Mutating a minibinder against an archaeal prefoldin alpha subunit

Target, prefoldin subunit alpha from a Thermoprotei archaeon: MELLRFNSFEEFLRHLNAQIEQTRSQLSELLRRYNEIKERAERLRSIEERLSKALGVKLESVNEIDLKGLKLVVGARPTDEAQVLMEVIQSLKNRLEVLMKLQKLIEDIAKNLREISDMTLLVETVNDIPVKILLCEAK

Starting binder, 67 residues: DYILEIYMRRRGPDGTIFYVKIRITILPDGDSVAVRVEALSNDDEAREEVREEFKEALEKIFGVEVS

Here is the predicted structure of the unmutated complex.
């Protein structure tokens, strides 16, 4: 939980825009990593299927095959890393949507409350998402 | 679920202080969302005016009827 102070709606909107861009960048990077892991898993699965046909055996979950002293490790399943990445990706998508909707709301408030050009904002955040906003007149 | 509270303090022309608390609640509703706006104030006219302003803005932003 954090308490942030902004001297104007413009300053707060700049903060929101920076958070949105940071979230977009993080989401883009995680999606790239997820796709790389997914592609690797699919290639390993294809290799496992071809080996199963060639050797006449069903490959096991851990997929270790001992061929005359040669240990083959074949895995075609998503890793725990891929599962964790998907959960984080979904969290970032939700965060991005909330921040973008909030940005539009704050823009509309600033436009419709014209007499509030000199406002101080106190913003309480939880996990960097605003949950309380105090609009204070600068006097 | 997302709950956002906005607190406003305003000084009227005669020096009277108006306080308005707006609570915005956003809930999942199938493939969409349900949006609710609640207002509390020490002045009934300010409460209704601010509530309606937020209701209209949120209906535009979310594209759903706000209760």
């Amino acid at each position: 939980m954090e308490l942030l102070r902004f001297n104007s709606f413009e300053e707060f909107l700049r903060h929101l825009n920076a958070q949105i861009e940071q979230t977009r960048s993080q989401l883009s990077e995680l999606l790239r990593r997820y796709n790389e892991i997914k592609e690797r898993a699919e290639r390993l699965r294809s290799i496992e299927e071809r080996l199963s046909k060639a050797l006449g055996v069903k490959l096991e979950s851990v997929n270790e095959i001992d061929l005359k002293g040669l240990k083959l490790v074949v895995g075609a399943r998503p890793t725990d890393e891929a599962q964790v990445l998907m959960e984080v990706i979904q969290s970032l998508k939700n965060r991005l949507e909330v921040l973008m909707k909030l940005q539009k709301l704050i823009e509309d408030i600033a436009k419709n409350l014209r007499e509030i050009s000199d406002m101080t904002l106190l913003v309480e955040t939880v996990n960097d998402i605003p949950v309380k906003i105090l609009l204070c007149e600068a006097k | 679920d997302y709950i956002l509270e906005i607190y406003m303090r305003r000084r009227g022309p005669d020096g009277t202080i108006f306080y308005v608390k707006i609570r915005i609640t956003i809930l999942p509703d199938g493939d969409s969302v349900a949006v609710r706006v609640e207002a509390l104030s020490n002045d009934d006219e300010a409460r209704e005016e601010v509530r309606e302003e937020f209701k209209e803005a949120l209906e535009k932003i979310f594209g759903v009827e706000v209760s």

The site combines a helical face of the target, running from N94 to N112, with a strand running from I129 to E137. The binder's first strand pairs with the target's, its E5 and Y7 making backbone hydrogen bonds to target V131, I133 and L135. Along that pairing, binder Y2 lies against target V98 and I129, L4 against V131 and I133, and I6 and M8 against L135. The binder's helix brings F54, A57, L58, I61 and F62 to the target's helical face, around K101, L105 and D108. All structures and mutational effects described here are inferred from a model's predictions, not measured. Each variant is made from the running best and compared with it, and mutations always refer to the binder.

The first variant combines L4->F and I6->Y, and ranks far lower than the start. The original aliphatic side chains meet target V131, I133 and L135, whereas the variant has no reliable placement. Two rigid rings may crowd the paired strands, though their effects cannot be separated.

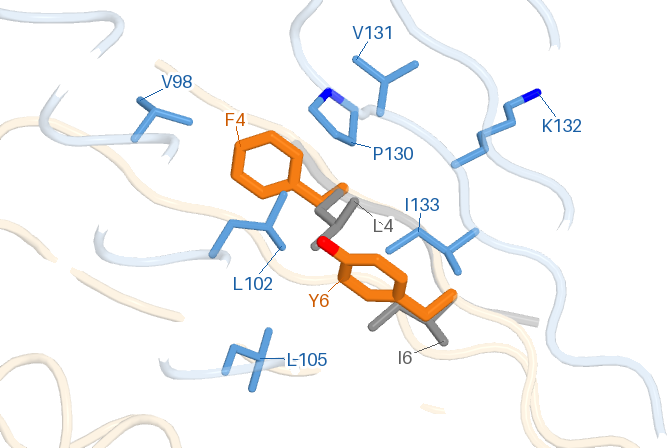
L4->F and I6->Y laid onto the earlier pose near target V131 and I133, with old side chains gray, new ones orange and target residues blue. Only one of the repeated predictions is pictured each time, with dashes for its possible hydrogen bonds; some don't hold up in repeat predictions, and the text doesn't count them.

With M8->F and P28->K, the design ranks higher and becomes the running best. F8 keeps the methionine's hydrophobic contact with target L135. On the binder's second strand, K28 grazes target N94, where proline had no consistent partner, and binder Y2 gains packing against target P130. These small differences do not show which mutation helps.

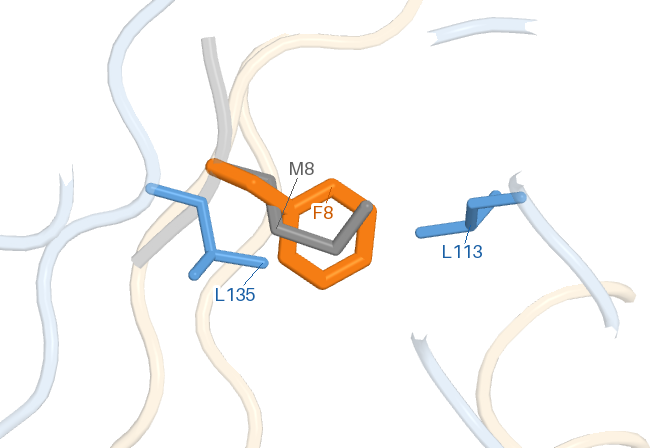
M8->F beside target L113 and L135.

L4->Y together with E5->W is much less likely to bind, by the model. L4 had rested on target V131 and I133 while E5 paired with their backbone; now no dependable pose emerges. A hydroxyl among hydrophobic residues could be costly, as could so much added bulk.

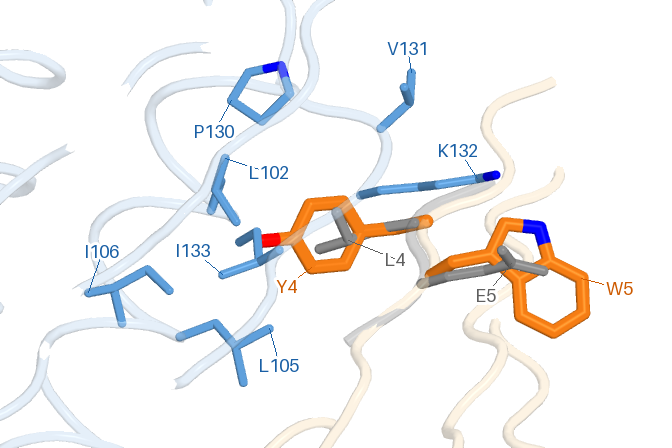
L4->Y and E5->W laid onto the earlier pose near target V131, K132 and I133.

The pair Y7->E and A57->H leaves the ranking about level and is not kept. E7 no longer packs against target K132, but retains the L134 contact and the hydrogen bonds to I133 and L135, which need only its backbone. On the helix, H57 rests on target D108, which alanine only brushed, and both H57 and binder E53 hydrogen-bond to target N112. A gain may offset a loss, or neither may matter much.

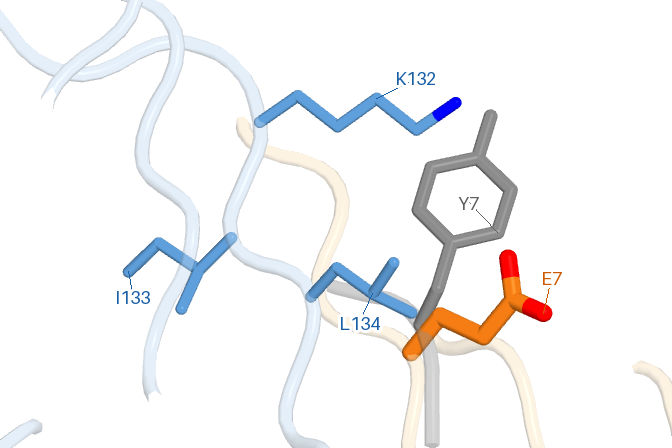
Y7->E beside target K132, I133 and L134.

A variant carrying K28->T and F54->M ranks lower. T28 gives up the faint contact with target N94. F54 had spanned target L105 and I109, but M54 reaches only I109, and binder I61 loses its backbone hydrogen bond to target K101. Poorer coverage of the hydrophobic helical face is a plausible cause, although the threonine may contribute.

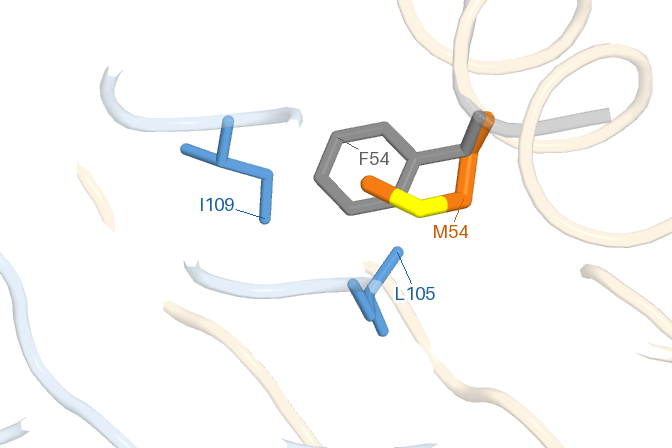
F54->M beside target L105 and I109.

F62->Y alone ranks higher and is carried forward. Either ring lies against target K101, and binder Y2 loses its packing on target P130, so the contacts do not explain the gain. Tyrosine may suit a lysine neighbour because it offers a flat face for the hydrocarbon chain and a polar edge for the wetter surroundings. In this new running best, binder K28 also forms a salt bridge with target E97.

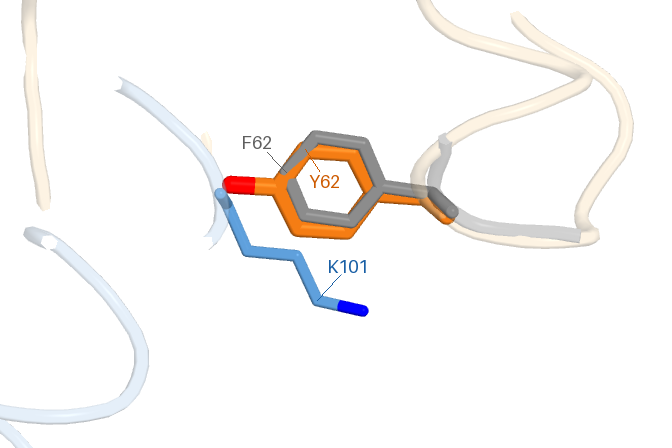
F62->Y beside target K101.

The single mutation L58->F drops the design far down the ranking. Leucine at this helix position touches target L105, and with phenylalanine the model cannot place the binder with confidence. Since both are hydrophobic, size or shape is the likely problem, either at the interface or within the binder's own fold.

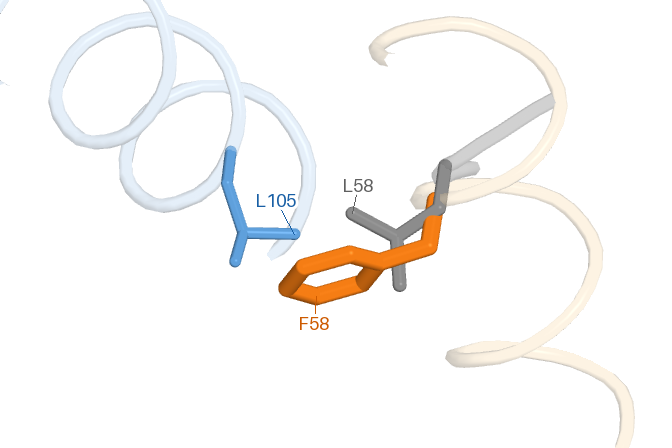
L58->F beside target L105.

I61->D makes binding less likely, by the model. Isoleucine packs against target K101, K104 and L105, with a backbone hydrogen bond to K101. Aspartate keeps only K104, forming a salt bridge with it, and sits near the like charge of target D108. Binder I24 and I26 pick up contacts on the target helix, but F54 leaves L105, Y62 leaves K101 and the K28 salt bridge breaks. The new ion pair apparently cannot repay the lost packing and the probable repulsion.

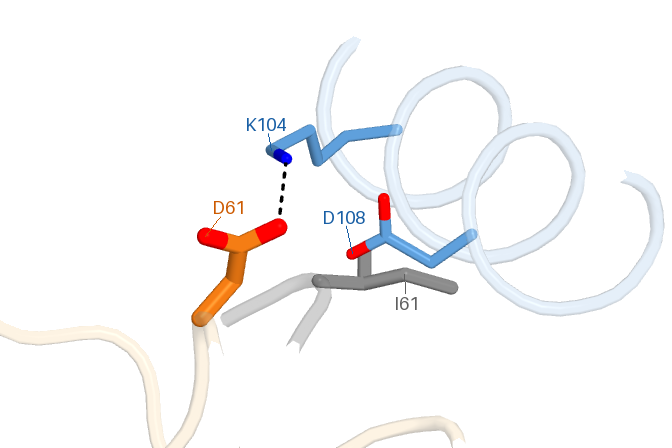
I61->D near target K104 and D108, with the old binder laid onto the new pose.

Combining L4->M with E5->Q gives a far lower ranking. M4 adds target L102 and P130 to leucine's partners, V131 and I133, while Q5 preserves the strand pairing and the packing on target K132. Binder I61, however, loses its hydrogen bond to target K101. The longer side chain might disturb the seating of the helix, and removing a negative charge beside K132 could also hurt.

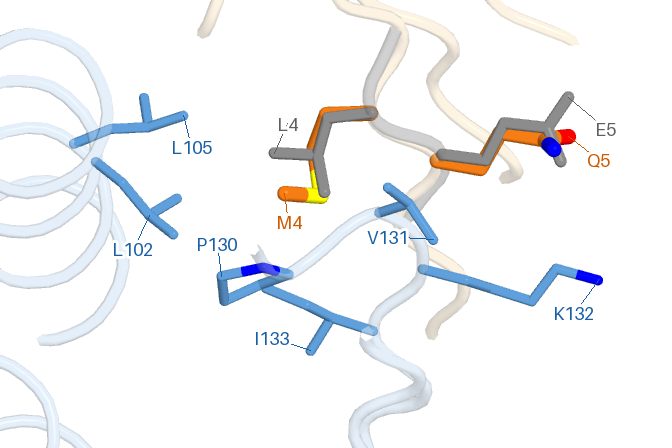
L4->M and E5->Q among target L102, P130, V131, K132 and I133.

Y2->M with E5->Q also ranks far lower. Y2 had covered target V98 and I129 and hydrogen-bonded to the backbone of P130, and the variant lacks a credible pose. Methionine has neither the ring nor the hydroxyl, but because E5->Q recurs from the previous variant, the fault may lie partly there.

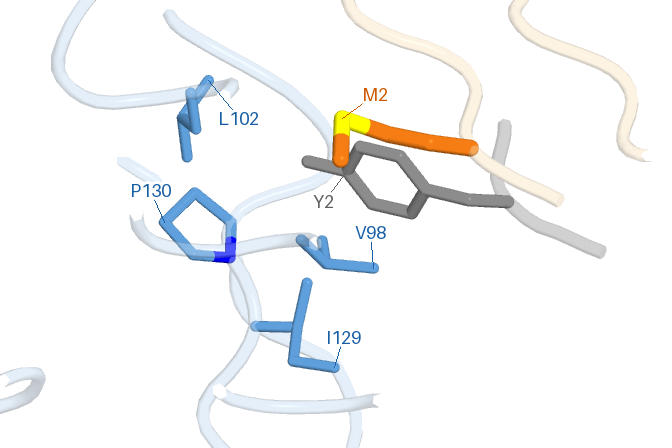
Y2->M beside target V98, L102, I129 and P130.

The model finds L4->M plus L58->W much less likely to bind. The two leucines had met target V131, I133 and L105, and without them the placement is uncertain. Tryptophan is bulkier than the phenylalanine already tried at 58, so crowding there could be sufficient.

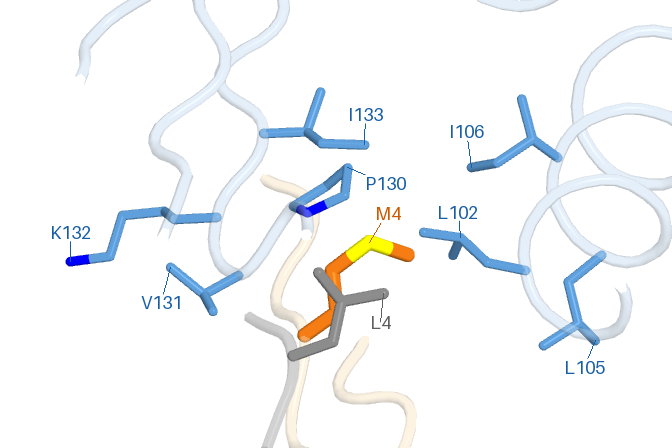
L4->M among target L102, L105, V131 and I133.

I6->L, made alone, ranks lower. In the running best, I6 touches both target I133 and L135, but L6 touches only I133. The two side chains are isomers, which points to shape: isoleucine branches next to the backbone, a geometry that favors strands and seems to fit this spot better.

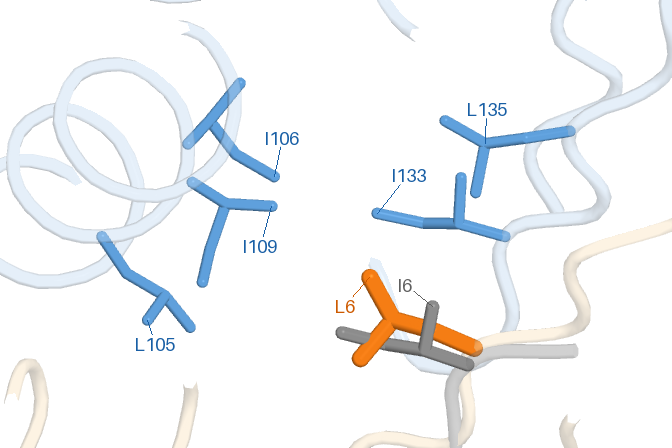
I6->L beside target I133 and L135.

Next come L4->F and K28->R, which together rank far lower. R28 maintains the salt bridge to target E97. F4 extends beyond V131 and I133 to target L102, L105 and P130, yet binder I6 loses target I133 and I61 loses its hydrogen bond to target K101. With the charge at 28 conserved, the ring is the likelier cause, perhaps gaining its own contacts by displacing others.

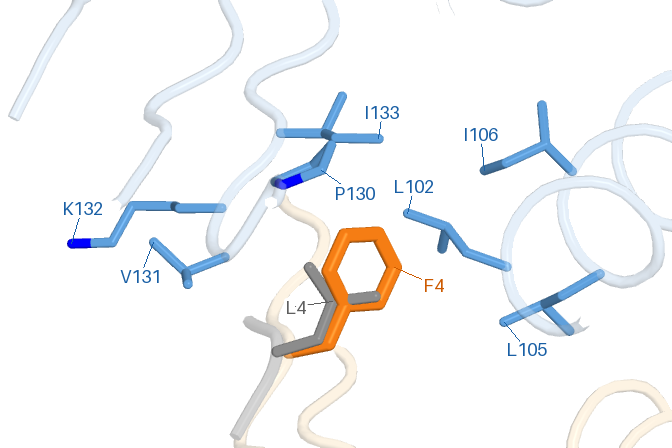
L4->F among target L102, L105, P130, V131 and I133.

F54->Y with Y62->K ranks about the same as the running best and is set aside. The pose shifts, and Y54 trades target L105 and I109 for L113 and E115, hydrogen-bonding to the latter. K62 makes no lasting contact, possibly repelled by target K101, on which tyrosine had lain. Binder Y2 and L4 gain packing along the target strand, while L58 leaves target L105, the K28 salt bridge opens and I61 loses its hydrogen bond. The result looks like an alternative arrangement of similar predicted quality.

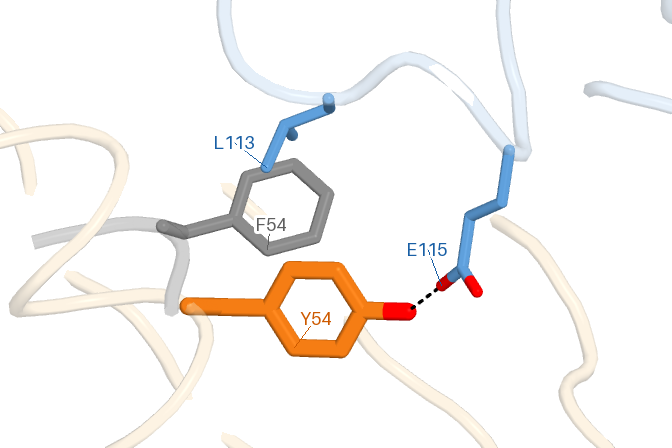
F54->Y near target L113 and E115, with the old binder laid onto the new pose.

For Y2->D with L58->W, the ranking falls steeply. No trustworthy pose replaces the contacts of Y2 with target V98, I129 and P130, or of L58 with L105. A short, charged side chain is a poor match for that hydrophobic patch, but the large ring at 58 could account for the fall by itself.

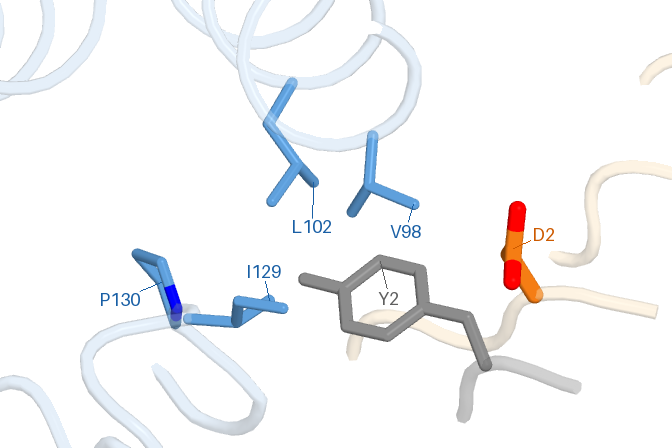
Y2->D beside target V98, L102, I129 and P130.

L4->V paired with L58->F is far less likely to bind, by the model. The leucines' packing on target V131, I133 and L105 again gives way to an unresolved placement. Valine may be too short, but L58->F has this effect alone, so little is learned about position 4.

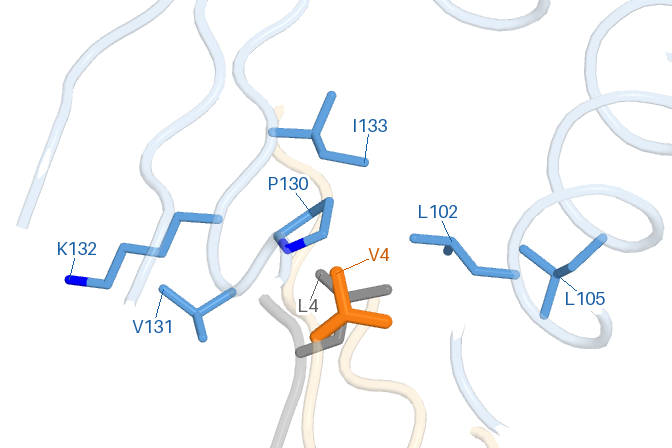
L4->V among target L102, L105, V131 and I133.

F8->M and A57->Y together rank higher and become the running best. Position 8 returns to methionine, still against target L135. Whereas A57 only skimmed target L105 and D108, Y57 packs on both, adds I109 and N112, and hydrogen-bonds to N112. Binder I6 loses target I133, and L58 loses L105. Tyrosine probably drives the gain, covering hydrophobic surface that the histidine tried earlier did not reach, though it is never tested alone.

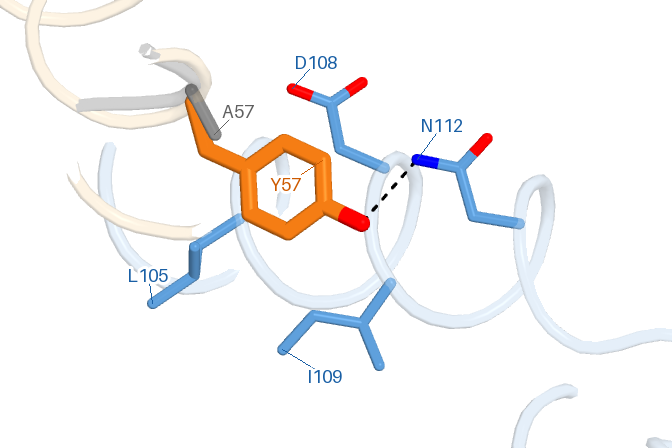
A57->Y against target L105, D108, I109 and N112.

This variant is the best overall, ranking far higher than the start with a confidently predicted interface. It differs from the start by P28->K, A57->Y and F62->Y.

Final binder: DYILEIYMRRRGPDGTIFYVKIRITILKDGDSVAVRVEALSNDDEAREEVREEFKEYLEKIYGVEVS

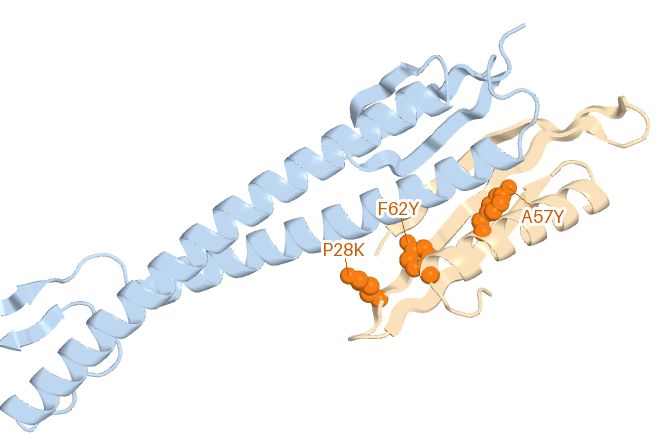
The final complex, with the target pale blue, the binder pale orange and the side chains that differ from the start as orange spheres.

For this target, the predictions favor a binder strand paired with target V131, I133 and L135 and lined with well-fitted hydrophobic side chains: Y2 over target V98 and I129, L4 over V131 and I133, and I6 with methionine or phenylalanine at 8 over L135. The evidence for Y2 and L4 comes only from double mutants, but every one of them ranks far lower. On the binder's helix, the favored set is F54 and Y57 over target L105 and I109, with Y57 also hydrogen-bonding to N112, a compact leucine at 58, hydrophobic I61 across K101, K104 and L105, and Y62 against K101. At the margins, binder K28 and R9 meet target E97 and E137 with complementary charge, though neither contribution is isolated. The predictions argue against aromatic rings at 58 and probably at 4, against aspartate at 61 near target D108, and even against leucine at 6. Added bulk appears to pay where a small residue leaves target surface uncovered, as at 57, and to cost where the fit is already close.